# Mutations in a minibinder against a MazG-like protein

The starting design was an 88-residue helical minibinder, modelled with its first two helices against a MazG-like family protein from Bacillaceae.

Target: MDMDAFLLRTALDAVESERKRQNEKWGRQRHDYGDWLKILVEEVGEVAQAMQKDMGWGKESDAGNLFEELVHTAAVAVAMAEQVFEQEGLHPGKERDESSKESG

Starting binder: NNSNGSATMSDLGFATYKFYVDVKKRIKTASSGIAKRISELFEKFAQAYLDRDIDDAIKYLEQMGKLMGKEYAEAYDKLHDVLMRVKQ

The predicted pose of the binder on its target:
Amino acid sequence: MDMDAFLLRTALDAVESERKRQNEKWGRQRHDYGDWLKILVEEVGEVAQAMQKDMGWGKESDAGNLFEELVHTAAVAVAMAEQVFEQEGLHPGKERDESSKESG
Amino acid sequence: NNSNGSATMSDLGFATYKFYVDVKKRIKTASSGIAKRISELFEKFAQAYLDRDIDDAIKYLEQMGKLMGKEYAEAYDKLHDVLMRVKQ
């Protein structure tokens, strides 16, 4: 049995579950990327708070809280990626390697 | 974060995670014979889970449940319910 594969599969299952729950609760969300960044940073703040609670107030990690906050953060990033992919689908072939060759 | 009442497919990853945490705790506190048995069953459960073999996952989960003890029943019951619904 591949324990790393199990850990990855379980974490990804949780992220998918949270994305579906977000859609059920708030519907399809699209934001400008400044607002997306604010949302993402708020989730990272909750992750930091969970880490501080474990380290500053408890002896052991509360695996349930930290895991949940990390999953919430990942789900926000997935929603952002869905929006990016959708926008590239509206303008296929817009990205080109030629435009990045002048990076000197 | 506030919508915790649904026992659907959307709970599979969280239920699996919660049960896994309890398995790790149980292995640390159980006798060496029970800890070894739970570890063997968990490997079989995890392989069935990866393979999406729901029948085998339930089979090994139920065998672990007999060894987990009442203090870990909540996560076991939740994961069992989720897998039974996936099976249907």

All structures and binding outcomes here were computed, not measured.

The binder's Thr16, Tyr20, Phe42, Ala46, Tyr49 and Leu50 surrounded target Phe6, while its Phe14 and Tyr17 met target Phe67. Binder Tyr49 and Arg52 made polar contacts with target Asp13. Each mutant was built from and compared with the baseline, the best design up to that point.

## G13H

Gly13, in the binder's first helix, lay just within reach of target Thr10, Asp13, Ala14 and Ser17. The complex bearing G13H was predicted to be far looser than the baseline. No reliable pose emerged, probably because the helices approached too closely to admit a histidine ring.

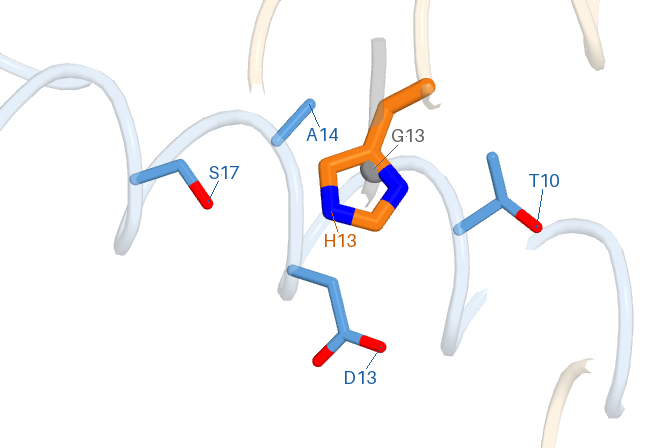
G13H beside target Thr10, Asp13, Ala14 and Ser17, with the old side chain gray, the new one orange and target residues blue. Throughout, dashed lines are the polar contacts of just the one model drawn; the text goes by what most predictions agree on, which may be fewer bonds.

## S10R

Binder Ser10, in the first helix, made a backbone hydrogen bond to target Ser17. Under S10R, the modelled interface became weaker. Arginine kept that bond, lay against target Ser17, Lys20 and Arg21, and formed a salt bridge with Glu24, while binder Arg52 stopped resting on target Arg9. Crowding among positive charges may have outweighed the bridge.

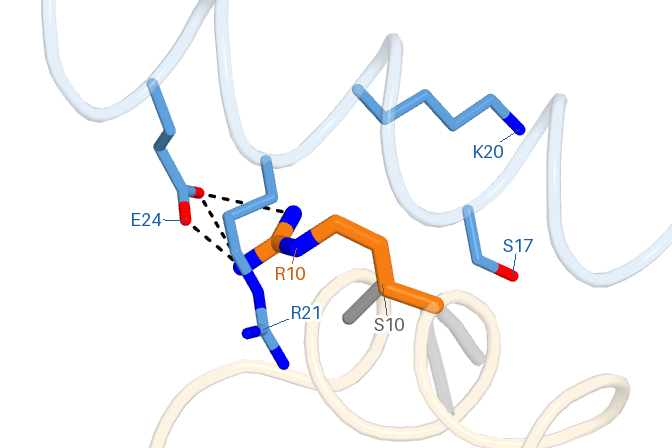
S10R with target Ser17, Lys20, Arg21 and Glu24.

## Y20V+L50E

Binder Tyr20 covered target Met3, Phe6 and Leu7, and Leu50, in the second helix, covered Ala5, Phe6 and Arg9. The pair was expected to weaken binding greatly. Glu50 met target Met1 and formed a salt bridge with Arg9, but both positions lost Phe6 and the pose shifted. Uncovering that hydrophobic ring was a plausible cause.

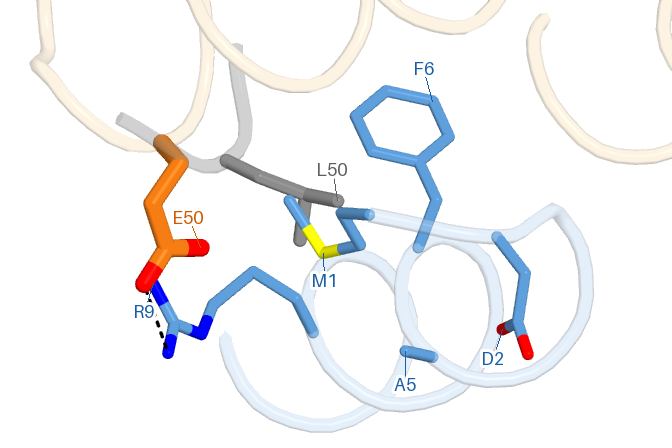
L50E with target Met1, Asp2, Ala5, Phe6 and Arg9.

## K18Y+M64I

Binder Lys18, in the first helix, grazed target Glu68, and Met64, in the third, had no lasting target contact. With these mutations, predicted affinity rose, and the mutant became the baseline. Tyr18 rested against Glu68 and hydrogen-bonded to it, while Ile64 stayed off the interface. The ring offered a likely explanation, though neither mutation was tested alone.

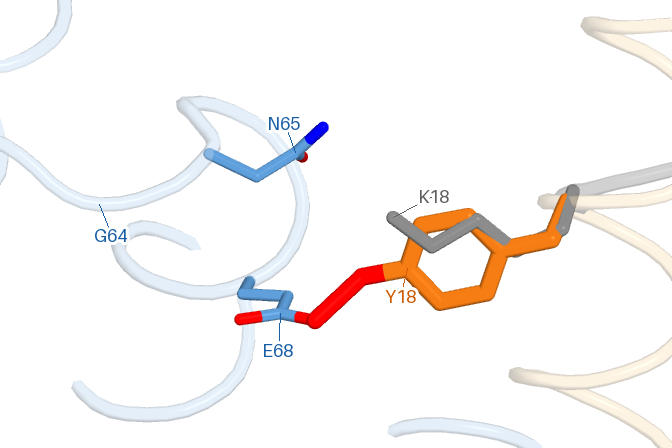
K18Y with target Gly64, Asn65 and Glu68.

## D11W+F42S

Binder Asp11 brushed target Ser17 and Arg21, and Phe42, in the second helix, leaned on target Phe6. The mutant complex was likely looser than the baseline. Trp11 only skimmed Ser17, Ser42 made no steady contact, and binder Tyr20 lost target Met3. Either mutation could have been responsible.

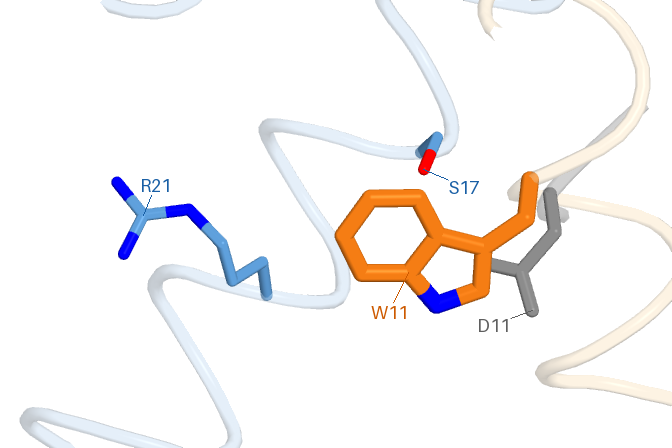
D11W with target Ser17 and Arg21.

## Y18F

Binder Tyr18 met target Glu68 through packing and a hydrogen bond. Under Y18F, the computed interface was about as strong as before, and tyrosine was retained. Phenylalanine kept the packing without the bond, suggesting that the hydroxyl added little.

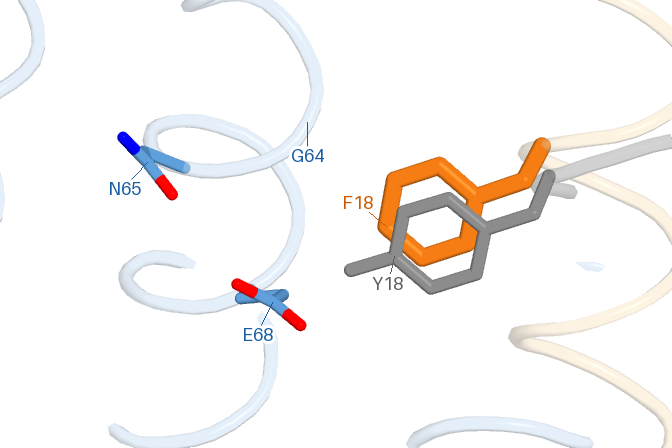
Y18F with target Gly64, Asn65 and Glu68.

## Y49D

Tyr49, in the binder's second helix, lay across target Phe6 and Arg9 and hydrogen-bonded to Asp13. Y49D was expected to weaken binding sharply. Aspartate hardly reached Phe6 or Arg9 and lost the bond, though binder Leu50 gained target Met1. A short acid presumably could neither replace the ring's surface nor partner the acidic Asp13.

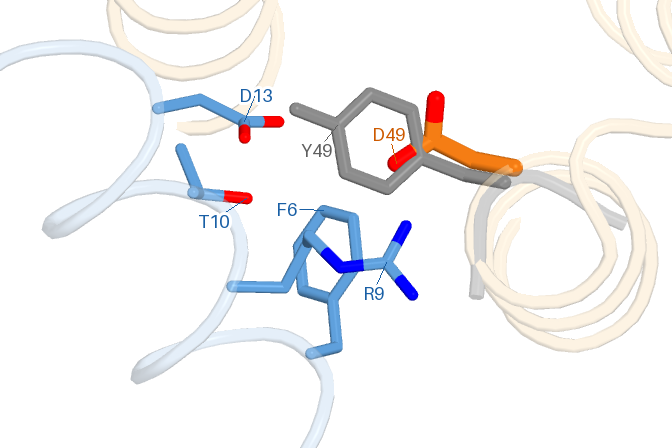
Y49D with target Phe6, Arg9, Thr10 and Asp13.

## F42L+L50R

Binder Phe42 and Leu50 both touched target Phe6, with Leu50 also reaching Ala5 and Arg9. With both replaced, predicted affinity fell. Leu42 met target Met3 instead, Arg50 kept only Ala5, and binder Ala46 and Gln47 lost target Met1. Thinner cover over Phe6 and a positive charge near Arg9 may both have contributed.

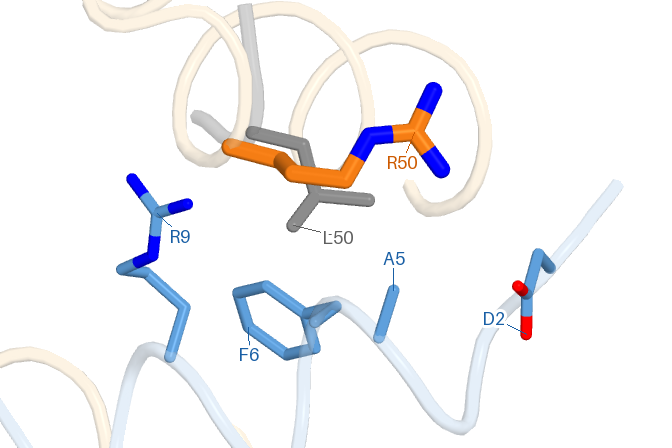
L50R with target Asp2, Ala5, Phe6 and Arg9.

## R52M

Arg52, in the loop after the binder's second helix, formed a salt bridge with target Asp13 and lay against Arg9 despite their like charges. The R52M complex was predicted to be looser than the baseline. Methionine only grazed Arg9, so relieving the repulsion apparently did not repay the lost bridge and packing.

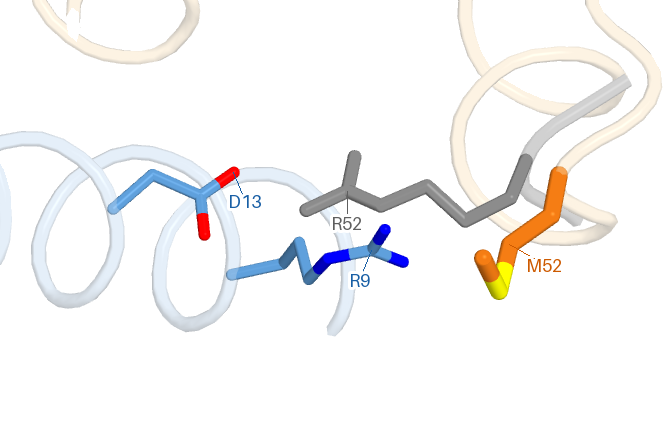
R52M with target Arg9 and Asp13.

## T16V

Thr16, in the binder's first helix, sat against target Phe6 and Thr10. Under T16V, the modelled interface became far stronger, and this mutant took over as baseline. Valine kept the same partners. Elsewhere, binder Thr8 gained a hydrogen bond to target Lys20, and binder Ser10 settled against target Asp13 and Glu16. Exchanging a hydroxyl for a methyl probably suited Phe6's nonpolar surroundings while preserving the side chain's shape.

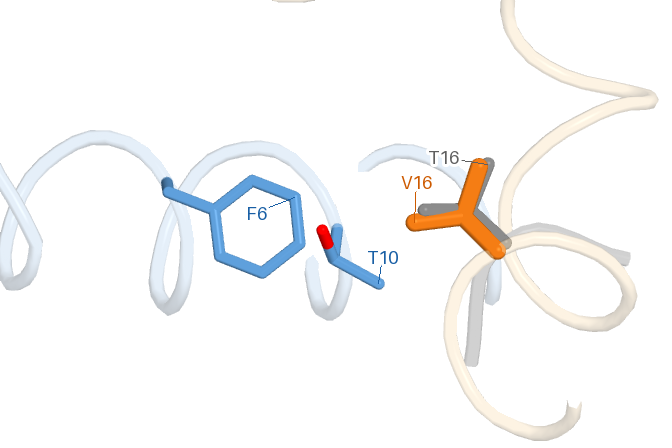
T16V with target Phe6 and Thr10.

## R52E

Binder Arg52 still rested on target Arg9 and paired with Asp13. Reversing its charge was expected to weaken binding greatly. Glutamate scarcely reached Arg9, binder Ser10 lost target Asp13, and binder Asp11 lost a salt bridge with target Lys20. Although binder Tyr49 gained a backbone hydrogen bond to Arg9, position 52 had apparently given up its charge partner without securing another.

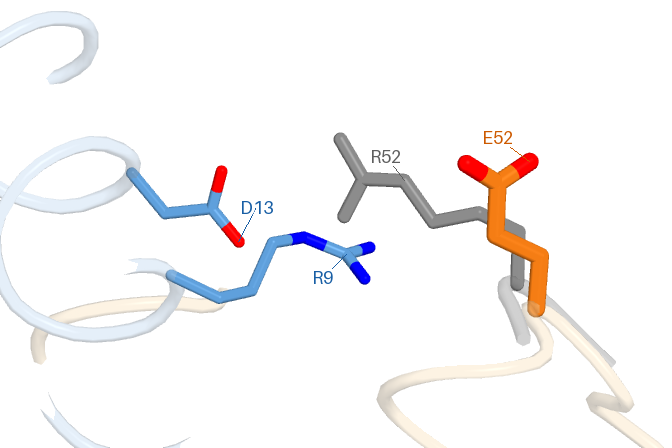
R52E with target Arg9 and Asp13.

## R52A+K70G

Binder Arg52 spanned target Arg9 and Asp13, whereas Lys70 sat in a binder loop without steady target contact. With R52A+K70G, predicted affinity fell steeply. Neither new residue engaged the target, and the contacts that binder Thr8 and Ser10 had gained under T16V disappeared. Losing the salt bridge probably mattered, though glycine may also have loosened its loop.

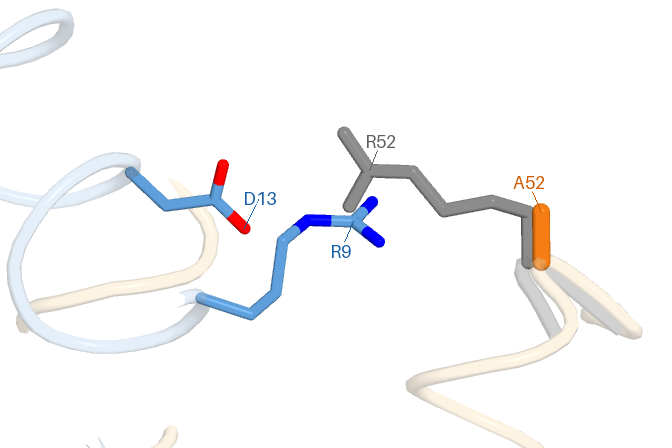
R52A with target Arg9 and Asp13.

## Y49Q

In this baseline, binder Tyr49 covered target Phe6, Arg9 and Thr10 and hydrogen-bonded to Asp13. The Y49Q complex was likely far looser. Glutamine held only Phe6, and polar contacts from binder Asp11 and Tyr18 were also lost. Since a neutral replacement fared badly too, the position seemed to need tyrosine's size and reach.

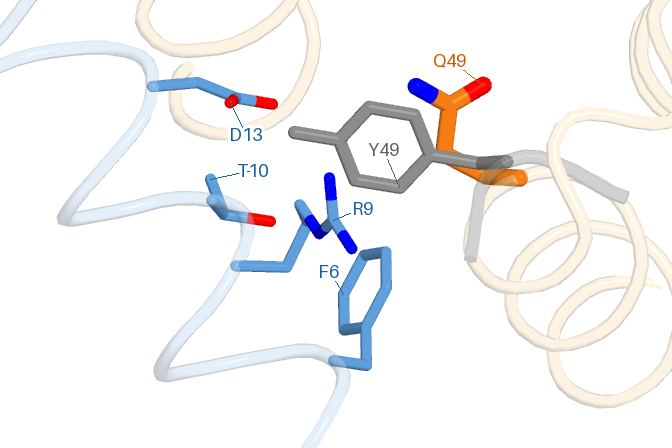
Y49Q with target Phe6, Arg9, Thr10 and Asp13.

## A15P+E43D+R52E+K70E

Binder Ala15, in the first helix, and Lys70 had no steady target contacts. Glu43, in the second helix, touched target Met1, and Arg52 engaged Arg9 and Asp13. Under these mutations, the computed interface became stronger, and all four entered the baseline.

This time Glu52 lay against target Arg9 and formed a salt bridge with it. Pro15 and Glu70 stayed off the target, Asp43 only brushed Met1, and binder Ser10 gained packing against target Ser17. Because R52E alone had scored far worse, its companions may have helped position the glutamate, but the contacts did not show how.

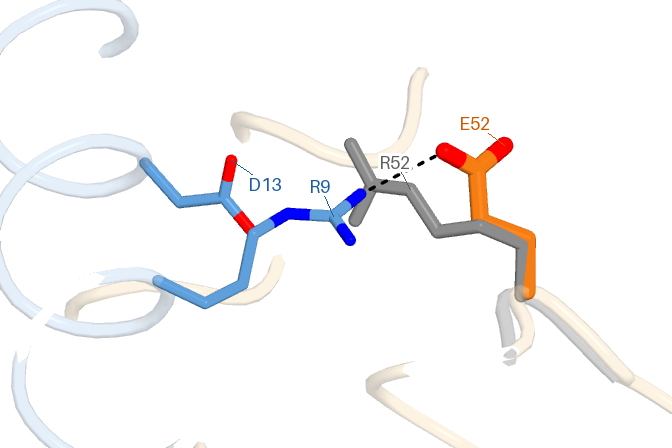
R52E with target Arg9 and Asp13.

## F42Y

Binder Phe42 rested against target Phe6. F42Y was expected to leave binding about unchanged and was not carried forward. Tyrosine kept that contact, although binder Tyr20 lost its own with Phe6. There seemed to be room for a hydroxyl but no benefit from it.

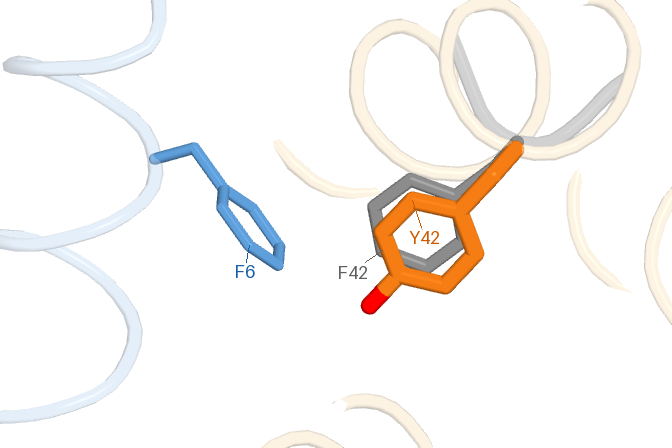
F42Y with target Phe6.

## D11F+L50A

Binder Asp11 lightly touched target Ser17, and Leu50 covered Ala5, Phe6 and Arg9. With this pair, predicted affinity dropped. Phe11 found no steady partner, and Ala50 made only a backbone hydrogen bond to Arg9. The loss of leucine's hydrophobic bulk was a likely cause, although it was not isolated.

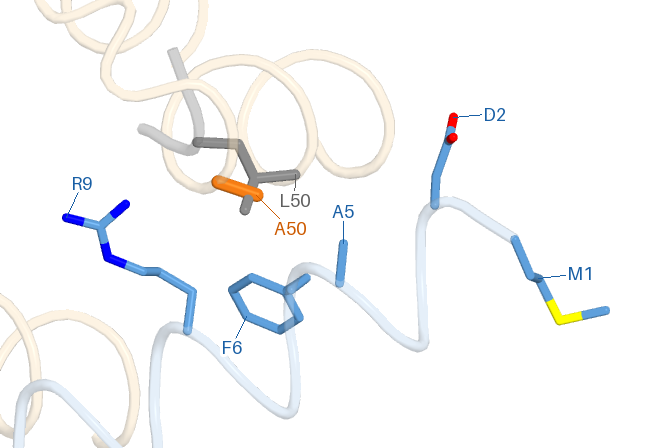
L50A with target Met1, Asp2, Ala5, Phe6 and Arg9.

## M9L+F14A+Q47L+L50F

Binder Met9 grazed target Arg9 and Asp13, and Gln47 grazed Met1 and Asp2. Binder Phe14 nestled among target Ala14, Phe67, Glu68 and Val71, while Leu50 covered Ala5, Phe6 and Arg9. The mutant complex was predicted to be far looser than the baseline.

Leu9 and Leu47 remained marginal, and the new alanine hardly reached target Ala14 or Phe67. Phe50 touched Met1, Ala5 and Arg9, with a backbone hydrogen bond to Arg9, but missed Phe6. Lost packing around both target phenylalanines plausibly explained the decline, though no single mutation could be blamed.

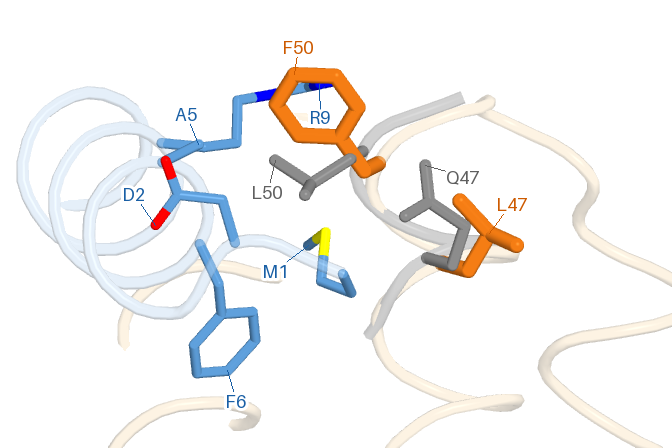
L50F+Q47L with target Met1, Asp2, Ala5, Phe6 and Arg9.

## F42K

Binder Phe42 still leaned on target Phe6. Under F42K, the modelled interface was neither clearly stronger nor weaker, and the baseline stood. Lysine made no steady target contact, suggesting that this ring was dispensable here and that the earlier losses with F42S and F42L may have owed more to their accompanying mutations.

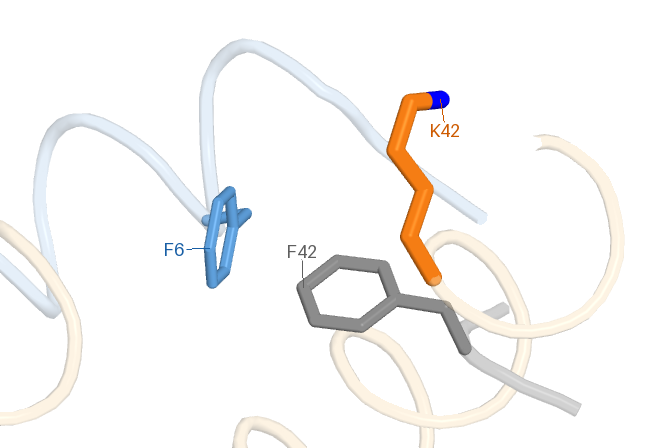
F42K with target Phe6.

## The final design and what the target wants

The best design carried A15P+T16V+K18Y+E43D+R52E+M64I+K70E. Its interface was modelled confidently, and it was predicted to bind far better than the start.

Final binder: NNSNGSATMSDLGFPVYYFYVDVKKRIKTASSGIAKRISELFDKFAQAYLDEDIDDAIKYLEQIGKLMGEEYAEAYDKLHDVLMRVKQ

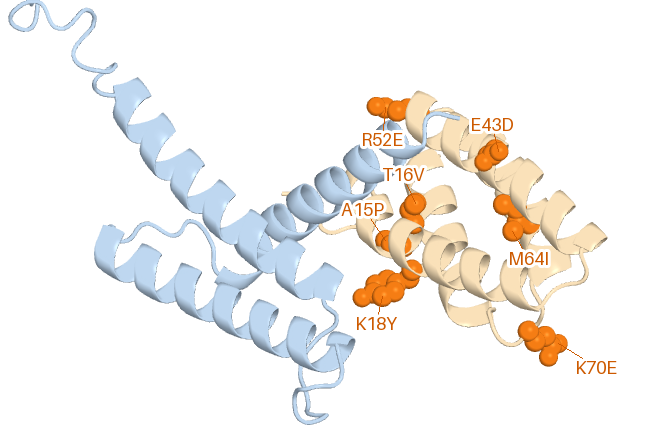
The final complex, with the target pale blue, the binder pale orange and side chains that differ from the start as orange spheres.

The predictions favored hydrophobic cover over target Phe6. The clearest evidence was for valine at binder position 16 and for tyrosine at 49, which also reached target Arg9, Thr10 and Asp13. Keeping binder Tyr20 and Leu50 beside Phe6, and Phe14 against target Phe67 and Val71, also appeared favorable, though these were only changed in combinations. Either tyrosine or phenylalanine served at binder position 18, while position 42 tolerated even lysine.

At binder position 52, the models favored a side chain that actually formed a salt bridge: arginine with target Asp13, or glutamate with Arg9, a pairing seen only alongside other mutations. They argued against a bulky residue in place of binder Gly13, arginine at position 10 beside the target's basic residues, smaller polar residues at 49, and mutations that left position 52 without a charge partner.